# Designing a minibinder for a bacterial DUF4399 protein

The target was a bacterial DUF4399 domain-containing protein.

Target sequence: MFMRRIILVASLGSISLASCGGEERGRTPASMSAGEHSGPPQVLIVEPADGDTVVGPAVTVRLQAHGLAIVPAGDTTPNSGHHHLFLDRDITPAGTPIPTEPGHIVHLGTGGDTYTFDSVAPGPHRLIAVVGDAVHVPLNPWVVDTVHFVVRAP

Starting binder: MSREERIERLRRQLVYLRILIDFIRDQVRRYLEEGNYSAAAYVAEELREYVELYRDTEEELIEELREAAQ

Here is the predicted structure of the unmutated complex.
């Protein structure tokens, strides 16, 4: 698939790397003498933290990404994507675009890293963050994070 | 980035945006068929945003093509 090729090609530049401790610009992959160093792609749900209790009904989600650029939807920059959130839903099948389901499946298509679900019911919830490519297809390999949290009535 | 590279990037973006627009349009249709009009309206606003982005990208490509013809 086109999207898998894009991700795999971008990640060819990433890595079996290494590198702290007096290593200079290496000669082989570890030599990276002029190259840009980047860690493996990662997304983290910073808020709500796994195991949090949040006073509802609004739940604000804050995300961080490392090892890739977060860009708007439609941008085909290599090693990039944008955030998608699944509240109480499973990740959609590989190779297909992530749909929009208001209140549950949303995408931060402007390249943002913060989203508020306005009306989350009291009780336990699961939130999955997924980085998707220019056409809302999850990156391959997946760049995902999952947290479980509890909402309390005010 | 060279002009030739910018033109190719813009052409790829238009292809990807068209695929995304087609997908979102089908979601609007499905929500309308289900009678879920609030979800349909939400997704229709997303569709409008991507159509606008498509047009902006197309205008940029036309500008680059004009510059390349000089």
């Amino acid at each position: 698939m086109f999207m898998r090729r894009i991700i795999l090609v971008a990640s060819l530049g990433s890595i079996s790397l290494a590198s702290c401790g007096g290593e200079e610009r290496g000669r082989t992959p570890a030599s990276m003498s002029a190259g840009e160093h980047s860690g493996p792609p990662q997304v983290l749900i910073v808020e709500p933290a796994d195991g949090d209790t949040v006073v509802g009904p609004a739940v604000t989600v804050r995300l961080q990404a490392h090892g890739l650029a977060i860009v708007p939807a439609g941008d085909t920059t290599p090693n990039s994507g944008h955030h998608h959130l699944f509240l109480d839903r499973d990740i959609t099948p590989a190779g297909t675009p992530i749909p929009t389901e208001p209140g549950h499946i949303v995408h931060l298509g402007t390249g943002g890293d913060t989203y508020t679900f306005d009306s989350v019911a009291p009780g336990p919830h699961r939130l999955i963050a997924v980085v998707g490519d220019a056409v809302h297809v999850p990156l391959n390999p997946w760049v995902v994070d999952t947290v479980h949290f509890v909402v309390r009535a005010p | 980035m060279s002009r030739e590279e910018r033109i190719e990037r813009l052409r790829r973006q238009l292809v990807y945006l068209r695929i995304l627009i087609d997908f979102i349009r089908d979601q609007v249709r499905r929500y309308l068929e289900e009678g879920n009009y609030s979800a349909a309206a939400y997704v229709a606003e997303e569709l409008r945003e991507y159509v606008e982005l498509y047009r902006d990208t197309e205008e940029e490509l036309i500008e680059e093509l004009r510059e390349a013809a000089q």

All the structures and binding outcomes described here were computed, and none was measured.

1. Tyr42Phe removed the hydroxyl from a ring on the binder's second helix that rested against target Thr100 and Pro102. The mutation was predicted to be beneficial, and this variant became the template. Phe42 kept both contacts, while the binder moved and brought its Leu17 against target Ala73. A plain hydrophobic ring probably suited this proline-containing patch better than one with a polar tip.

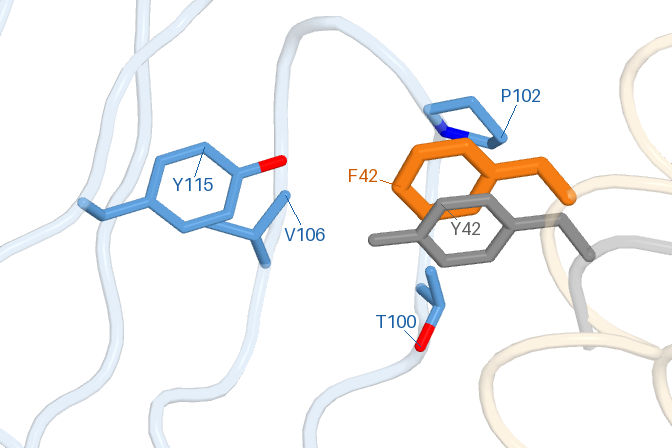
Tyr42Phe beside target Thr100 and Pro102, with the old side chain in gray, the new one in orange and target residues in blue. Each close-up shows one of several predicted models, with close polar atoms joined by dashes; the description keeps to bonds found in a majority of the models.

2. Tyr31Asn replaced a first-helix tyrosine that hydrogen-bonded to the backbone of target Thr100 and leaned on Pro102. It was predicted to be deleterious, so Tyr31 stayed. The variant could not be placed reliably on the target. Asparagine can form hydrogen bonds too, but it probably lacked the reach, and it had no ring to set against the proline.

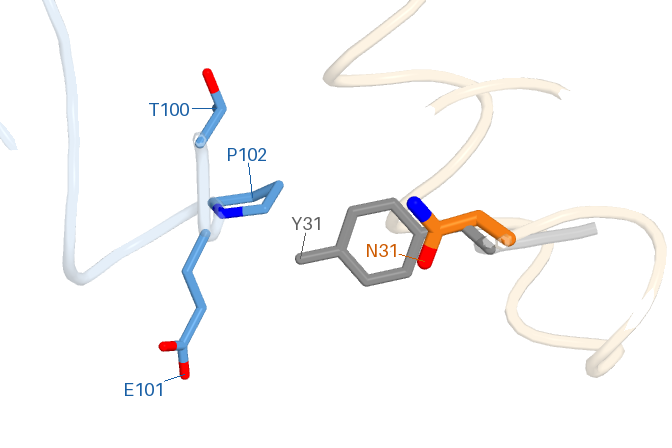
Tyr31Asn, overlaid on the earlier pose, near target Thr100, Glu101 and Pro102.

3. Ala39Asp/Glu46Ser altered two second-helix residues: Ala39 touched target Pro102, and Glu46 lay against target Thr100 and hydrogen-bonded to it. The pair was predicted to be strongly deleterious and was dropped. No trustworthy binding pose emerged. A charge beside the proline could have been costly, as could a serine too short to reach the threonine, but the two effects could not be separated.

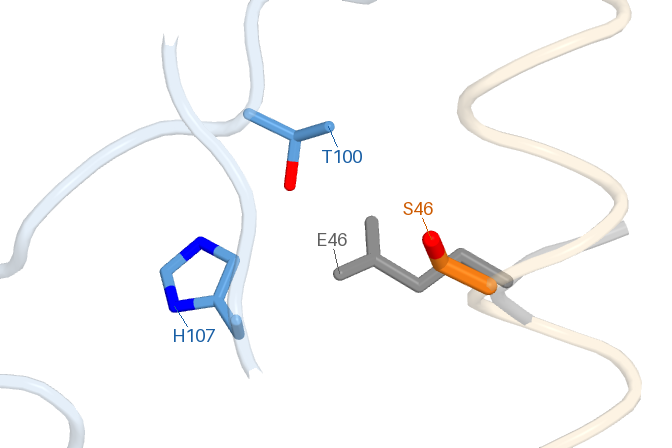
Glu46Ser, overlaid on the earlier pose, with target Thr100 and His107.

4. Tyr16Trp enlarged a first-helix ring that contacted target Gly74, Thr76 and Val135. The prediction was deleterious, and the template kept its tyrosine. Trp16 touched the same three residues, and binder Val43 gained a contact with target Pro102, so the contacts did not explain the result. The bulkier ring may have fitted awkwardly between the target's loops.

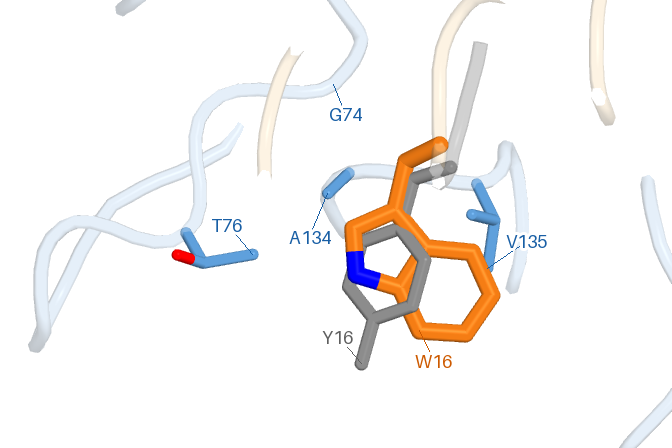
Tyr16Trp among target Gly74, Thr76, Ala134 and Val135.

5. Gln27Lys/Phe42Tyr restored the tyrosine next to target Thr100 and Pro102. It also replaced a first-helix glutamine that lay on target Pro99 and hydrogen-bonded to the Thr100 backbone. This variant was predicted to be strongly deleterious and was discarded. Its position on the target was uncertain. Since the starting design had formed an interface with Tyr42, suspicion fell mainly on Lys27, whose longer, charged side chain may not have reproduced the glutamine's backbone bond.

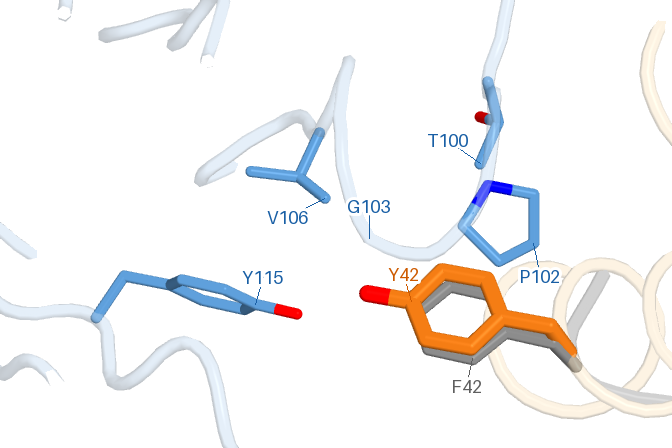
Phe42Tyr, overlaid on the earlier pose, near target Thr100, Pro102 and Tyr115.

6. Asp26Gly removed a first-helix side chain that had no consistent contact with the target. The change was predicted to be neutral and was not adopted. Gly26 made no lasting contact either. Glycine tends to weaken helices, but any such cost did not show here.

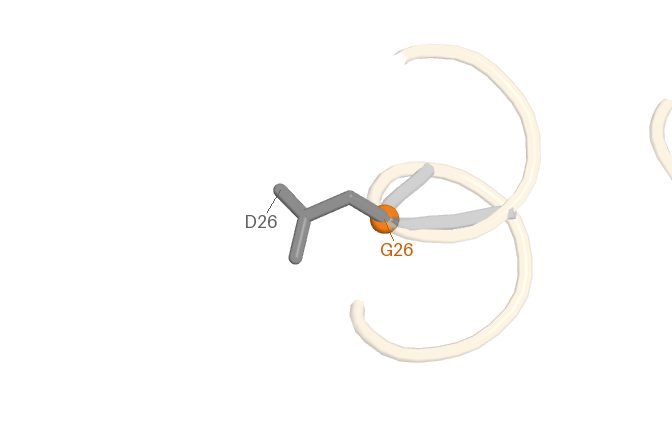
Asp26Gly, with no target residue near enough to be drawn.

7. Arg9His changed a residue early in the first helix that only grazed target Asp75 and Thr77. It was predicted to be beneficial and joined Phe42 in the template. His9 hydrogen-bonded to Asp75 and settled against Thr77. Although arginine looks like the natural partner for an aspartate, the compact, less flexible histidine apparently put a hydrogen-bonding group where this loop could use it.

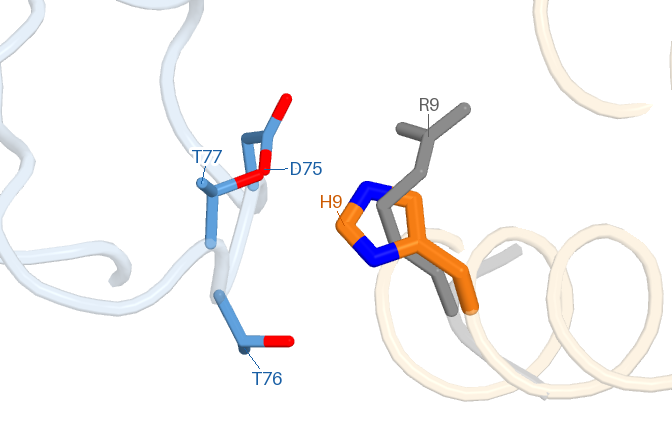
Arg9His beside target Asp75, Thr76 and Thr77.

8. Tyr16Leu took away the ring that now touched target Gly74, Thr76, Ala134 and Val135. The predicted effect was neutral, leaving the template unchanged. Leu16 retained only Gly74 and Val135, while binder Gln13 gained a hydrogen bond to the backbone of target Ala73. Either that bond made up for the losses or the ring's additional contacts had been worth little.

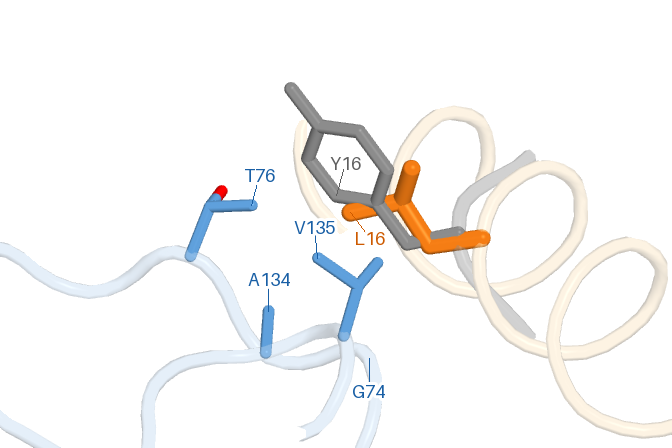
Tyr16Leu with target Gly74, Thr76, Ala134 and Val135.

9. His9Asn replaced the histidine that bonded to target Asp75 and rested on Thr77. This mutation was predicted to be strongly deleterious, and His9 remained. Asn9 had no stable contact with the target, and farther along the helix, binder Tyr31 lost touch with target Pro102. Polarity alone did not seem to be enough at position 9, where the histidine's slightly longer reach and flat ring probably both mattered.

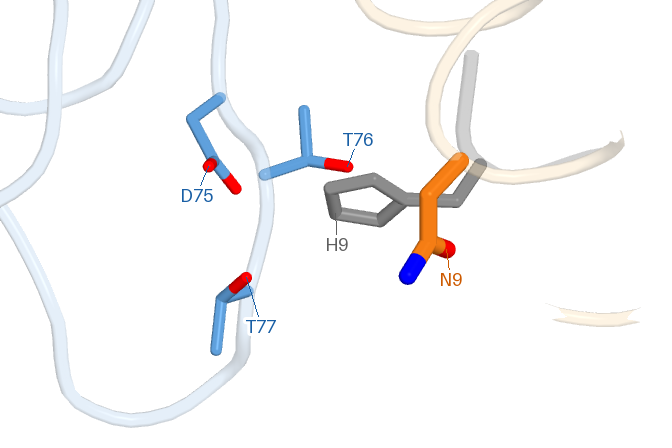
His9Asn near target Asp75, Thr76 and Thr77.

10. Tyr16Asn put a small amide in place of the ring contacting target Gly74, Thr76, Ala134 and Val135. It was predicted to be beneficial and was carried forward. Asn16 stayed against Gly74 and Val135 and added a hydrogen bond to the Gly74 backbone. The binder repositioned, and its Leu53 lost a contact with target Pro72. Glycine leaves its backbone accessible, and bonding to it may explain why asparagine helped where the similarly sized leucine had not.

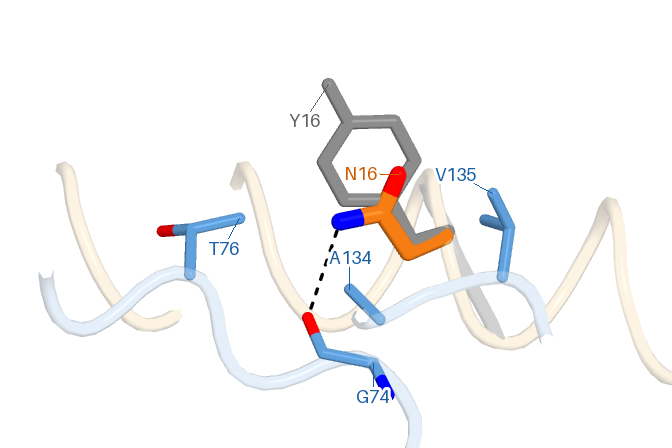
Tyr16Asn with target Gly74, Thr76, Ala134 and Val135, the old binder overlaid on the new pose.

11. His9Arg/Gln27Glu changed two hydrogen-bonding residues. His9 bonded to target Asp75 and touched Thr76 and Thr77, while Gln27 lay on target Pro99 and bonded to the Thr100 backbone. The combination was predicted to be deleterious and was set aside. Glu27 preserved the glutamine's contacts, but Arg9 merely brushed its three neighbors, and binder Arg12 lost a hydrogen bond to target Thr76. This agreed with the earlier preference for histidine, though a cost from the new charge at position 27 could not be excluded.

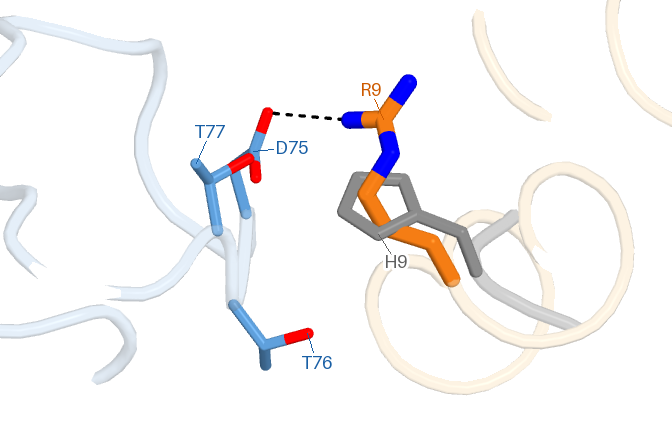
His9Arg next to target Asp75, Thr76 and Thr77.

12. Tyr50Arg replaced a second-helix tyrosine that sat against target Ala73 and His136 and hydrogen-bonded to the latter. The outcome was predicted to be strongly deleterious, so the tyrosine was retained. Arg50 gave up those contacts and bonded to the backbone of target Gly109 instead. As the binder shifted, its Ile19 met target Val135, its His9 switched hydrogen bonds from target Asp75 to Thr76, and its Arg12 lost the bond to Thr76. The tyrosine had probably helped hold the whole binder in register.

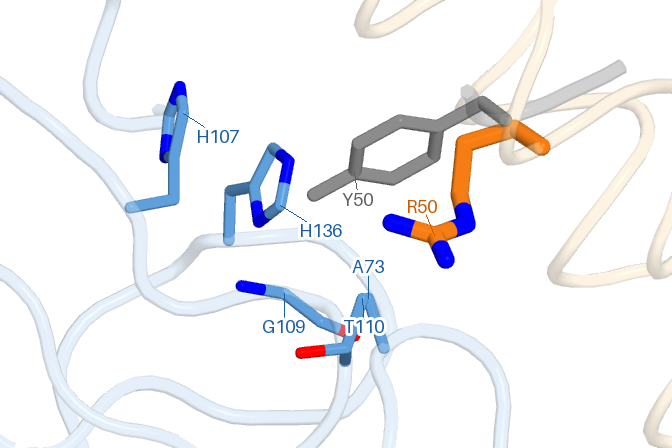
Tyr50Arg among target Ala73, His107, Gly109, Thr110 and His136.

13. Glu63Asp shortened an acidic side chain late in the second helix, one that did not regularly touch the target. The prediction was neutral, and Glu63 stayed. Asp63 also remained unengaged, as might be expected of a conservative change outside the interface.

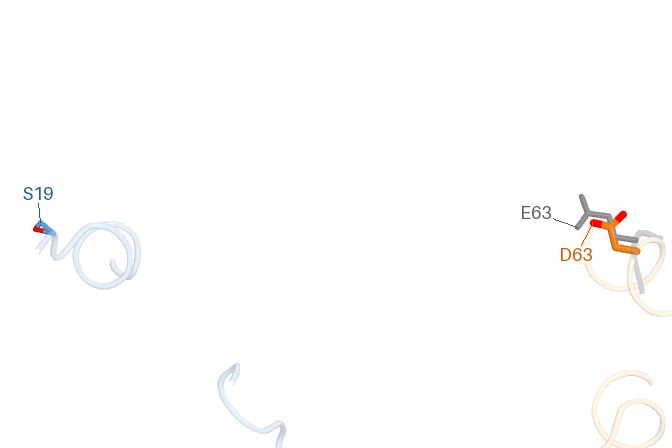
Glu63Asp with target Ser19.

14. Glu49Val/Tyr50Phe changed a glutamate with no persistent target contact and removed the hydroxyl from the tyrosine that contacted target Ala73 and bonded to His136. Together they were predicted to be strongly deleterious, and neither was kept. In an altered pose, Val49 skimmed target Thr110, while Phe50 touched target Ala73 and Gly109 but no longer His136. Losing His136, as had also happened with Arg50, was a plausible cause, although the valine may have contributed.

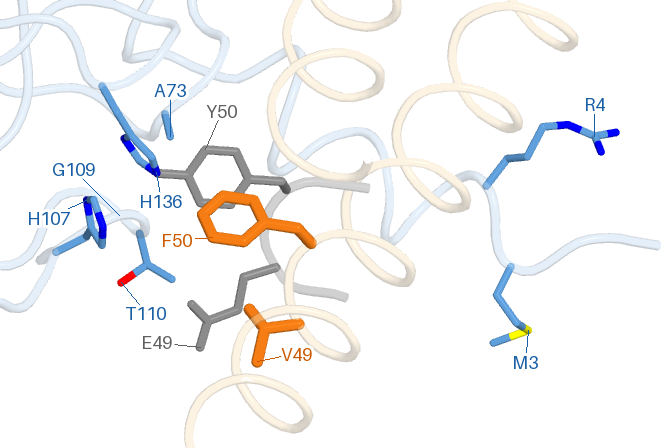
Glu49Val/Tyr50Phe near target Ala73, His107, Gly109, Thr110 and His136.

15. Thr57Phe placed a large ring at a second-helix position that had no dependable contact with the target. It was predicted to be neutral and was not taken up. Phe57 reached target Pro72, and the binder moved so that its Leu17 gained a contact with target Ala73 while its Leu20 lost one. The variant seemed to have rearranged the hydrophobic contacts without improving the overall fit.

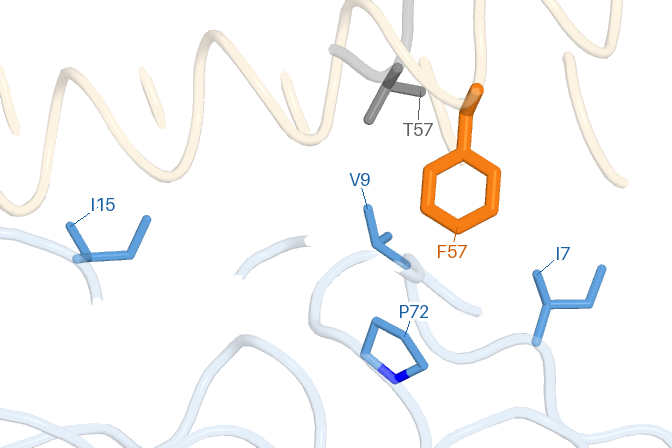
Thr57Phe with target Pro72, Ile7, Val9 and Ile15.

16. Phe42Tyr/Glu64Asp returned the hydroxyl to the ring beside target Thr100 and Pro102 and shortened a glutamate outside the interface. This pair was predicted to be deleterious, and the template stood. Asp64 stayed unengaged, while Tyr42 kept the ring's contacts and added a hydrogen bond to target Tyr115. The binder also moved, bringing its Ile19 onto target Val135 but loosening its Tyr50 from target His136. Given the first variant, Tyr42 was the likelier cause, suggesting that an extra hydrogen bond need not pay if the fit suffers elsewhere.

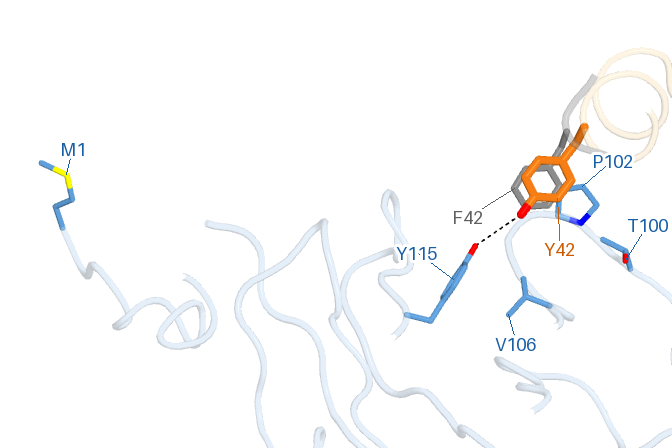
Phe42Tyr near target Thr100, Pro102, Val106 and Tyr115.

17. Arg11Ala/Leu53Met replaced a first-helix arginine that had no sustained target contact and a second-helix leucine that lightly touched target Pro72, Ala73 and Gly109. The variant was predicted to be beneficial, and both mutations entered the template. The pose changed, but Ala11 remained unengaged and Met53 added only a faint contact with target Thr110. The contacts offered little explanation. Alanine's preference for helices or methionine's flexibility might have helped, but neither mutation was tried alone.

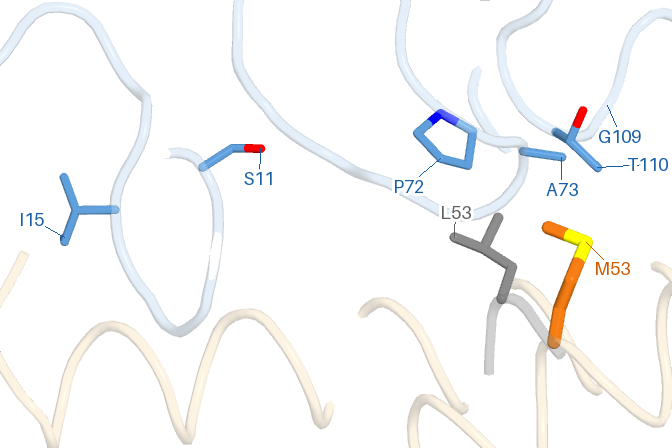
Leu53Met near target Pro72, Ala73, Gly109 and Thr110.

18. Gln13Met swapped out a first-helix glutamine lying against target Gly74 and Asp75. Its effect was predicted to be neutral, so Gln13 was kept. Met13 touched the same two residues, suggesting that a side chain of about this length could serve with or without an amide.

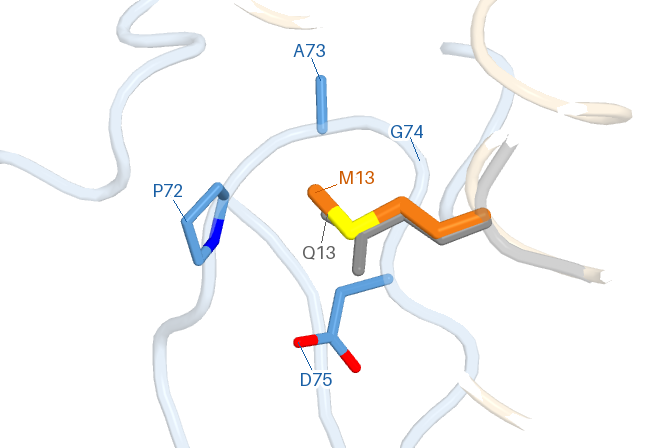
Gln13Met beside target Pro72, Ala73, Gly74 and Asp75.

19. Leu20Val shortened a first-helix side chain nestled among target Ala73, Val135 and His136. It was predicted to be deleterious and was not retained. Val20 kept Val135 and His136 but no longer reached Ala73. Elsewhere, binder Asn16 gained target Ala134, and binder Tyr31 lost target Pro102. Valine was probably too short to span the two loops, and it is also less comfortable in a helix.

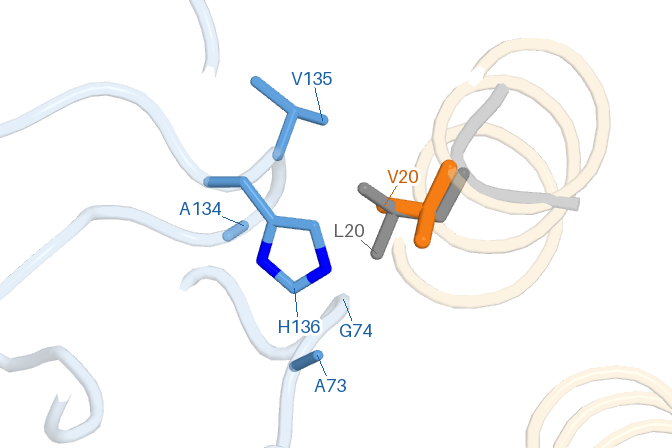
Leu20Val among target Ala73, Gly74, Ala134, Val135 and His136.

The best design overall was variant 17, carrying Arg9His/Arg11Ala/Tyr16Asn/Tyr42Phe/Leu53Met. It was predicted to bind far better than the starting design, and its interface was modelled with confidence.

Final binder: MSREERIEHLARQLVNLRILIDFIRDQVRRYLEEGNYSAAAFVAEELREYVEMYRDTEEELIEELREAAQ

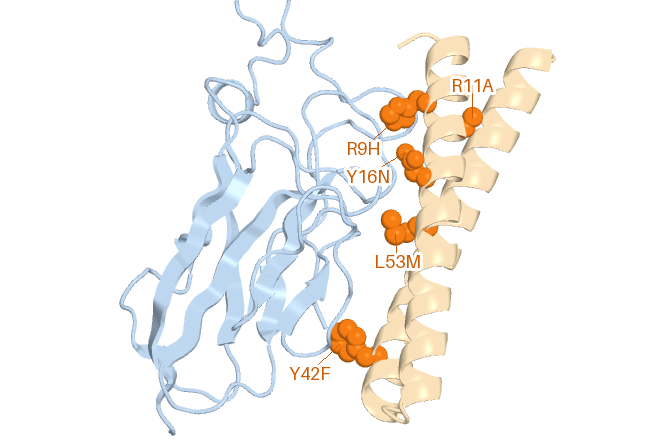
The final complex, with the target in pale blue, the binder in pale orange and side chains that differ from the start as orange spheres.

The predictions favored a binder that engaged the target's loops with well-placed hydrogen bonds and hydrophobic side chains of the right size. Along the target loop from Ala73 to Thr77, they favored histidine at binder position 9 to bond with Asp75, and asparagine at 16 to bond with the Gly74 backbone. Binder Leu20 spanned target Ala73, Val135 and His136, and binder Tyr50 offered both a ring and a hydrogen bond to His136. Binder Leu17 and Ile19 added contacts but were never varied.

At the proline-rich target loop from Pro97 to Pro102, the predictions favored phenylalanine at binder position 42 and tyrosine at 31. Binder Gln27, Ala39 and Glu46 also looked worth preserving, though they were changed only in pairs. Binder Phe23 and Val43 covered more of this loop and went untested.

The predictions argued against arginine or asparagine at binder position 9, tryptophan at 16, valine at 20, asparagine at 31, tyrosine at 42, and changes that cost position 50 its bond to target His136. Binder positions 13, 26, 57 and 63 tolerated the one substitution each received. Adding bulk or contacts was no guarantee of a predicted gain, and the clearest improvements came from smaller side chains that appeared to suit their particular stretch of loop.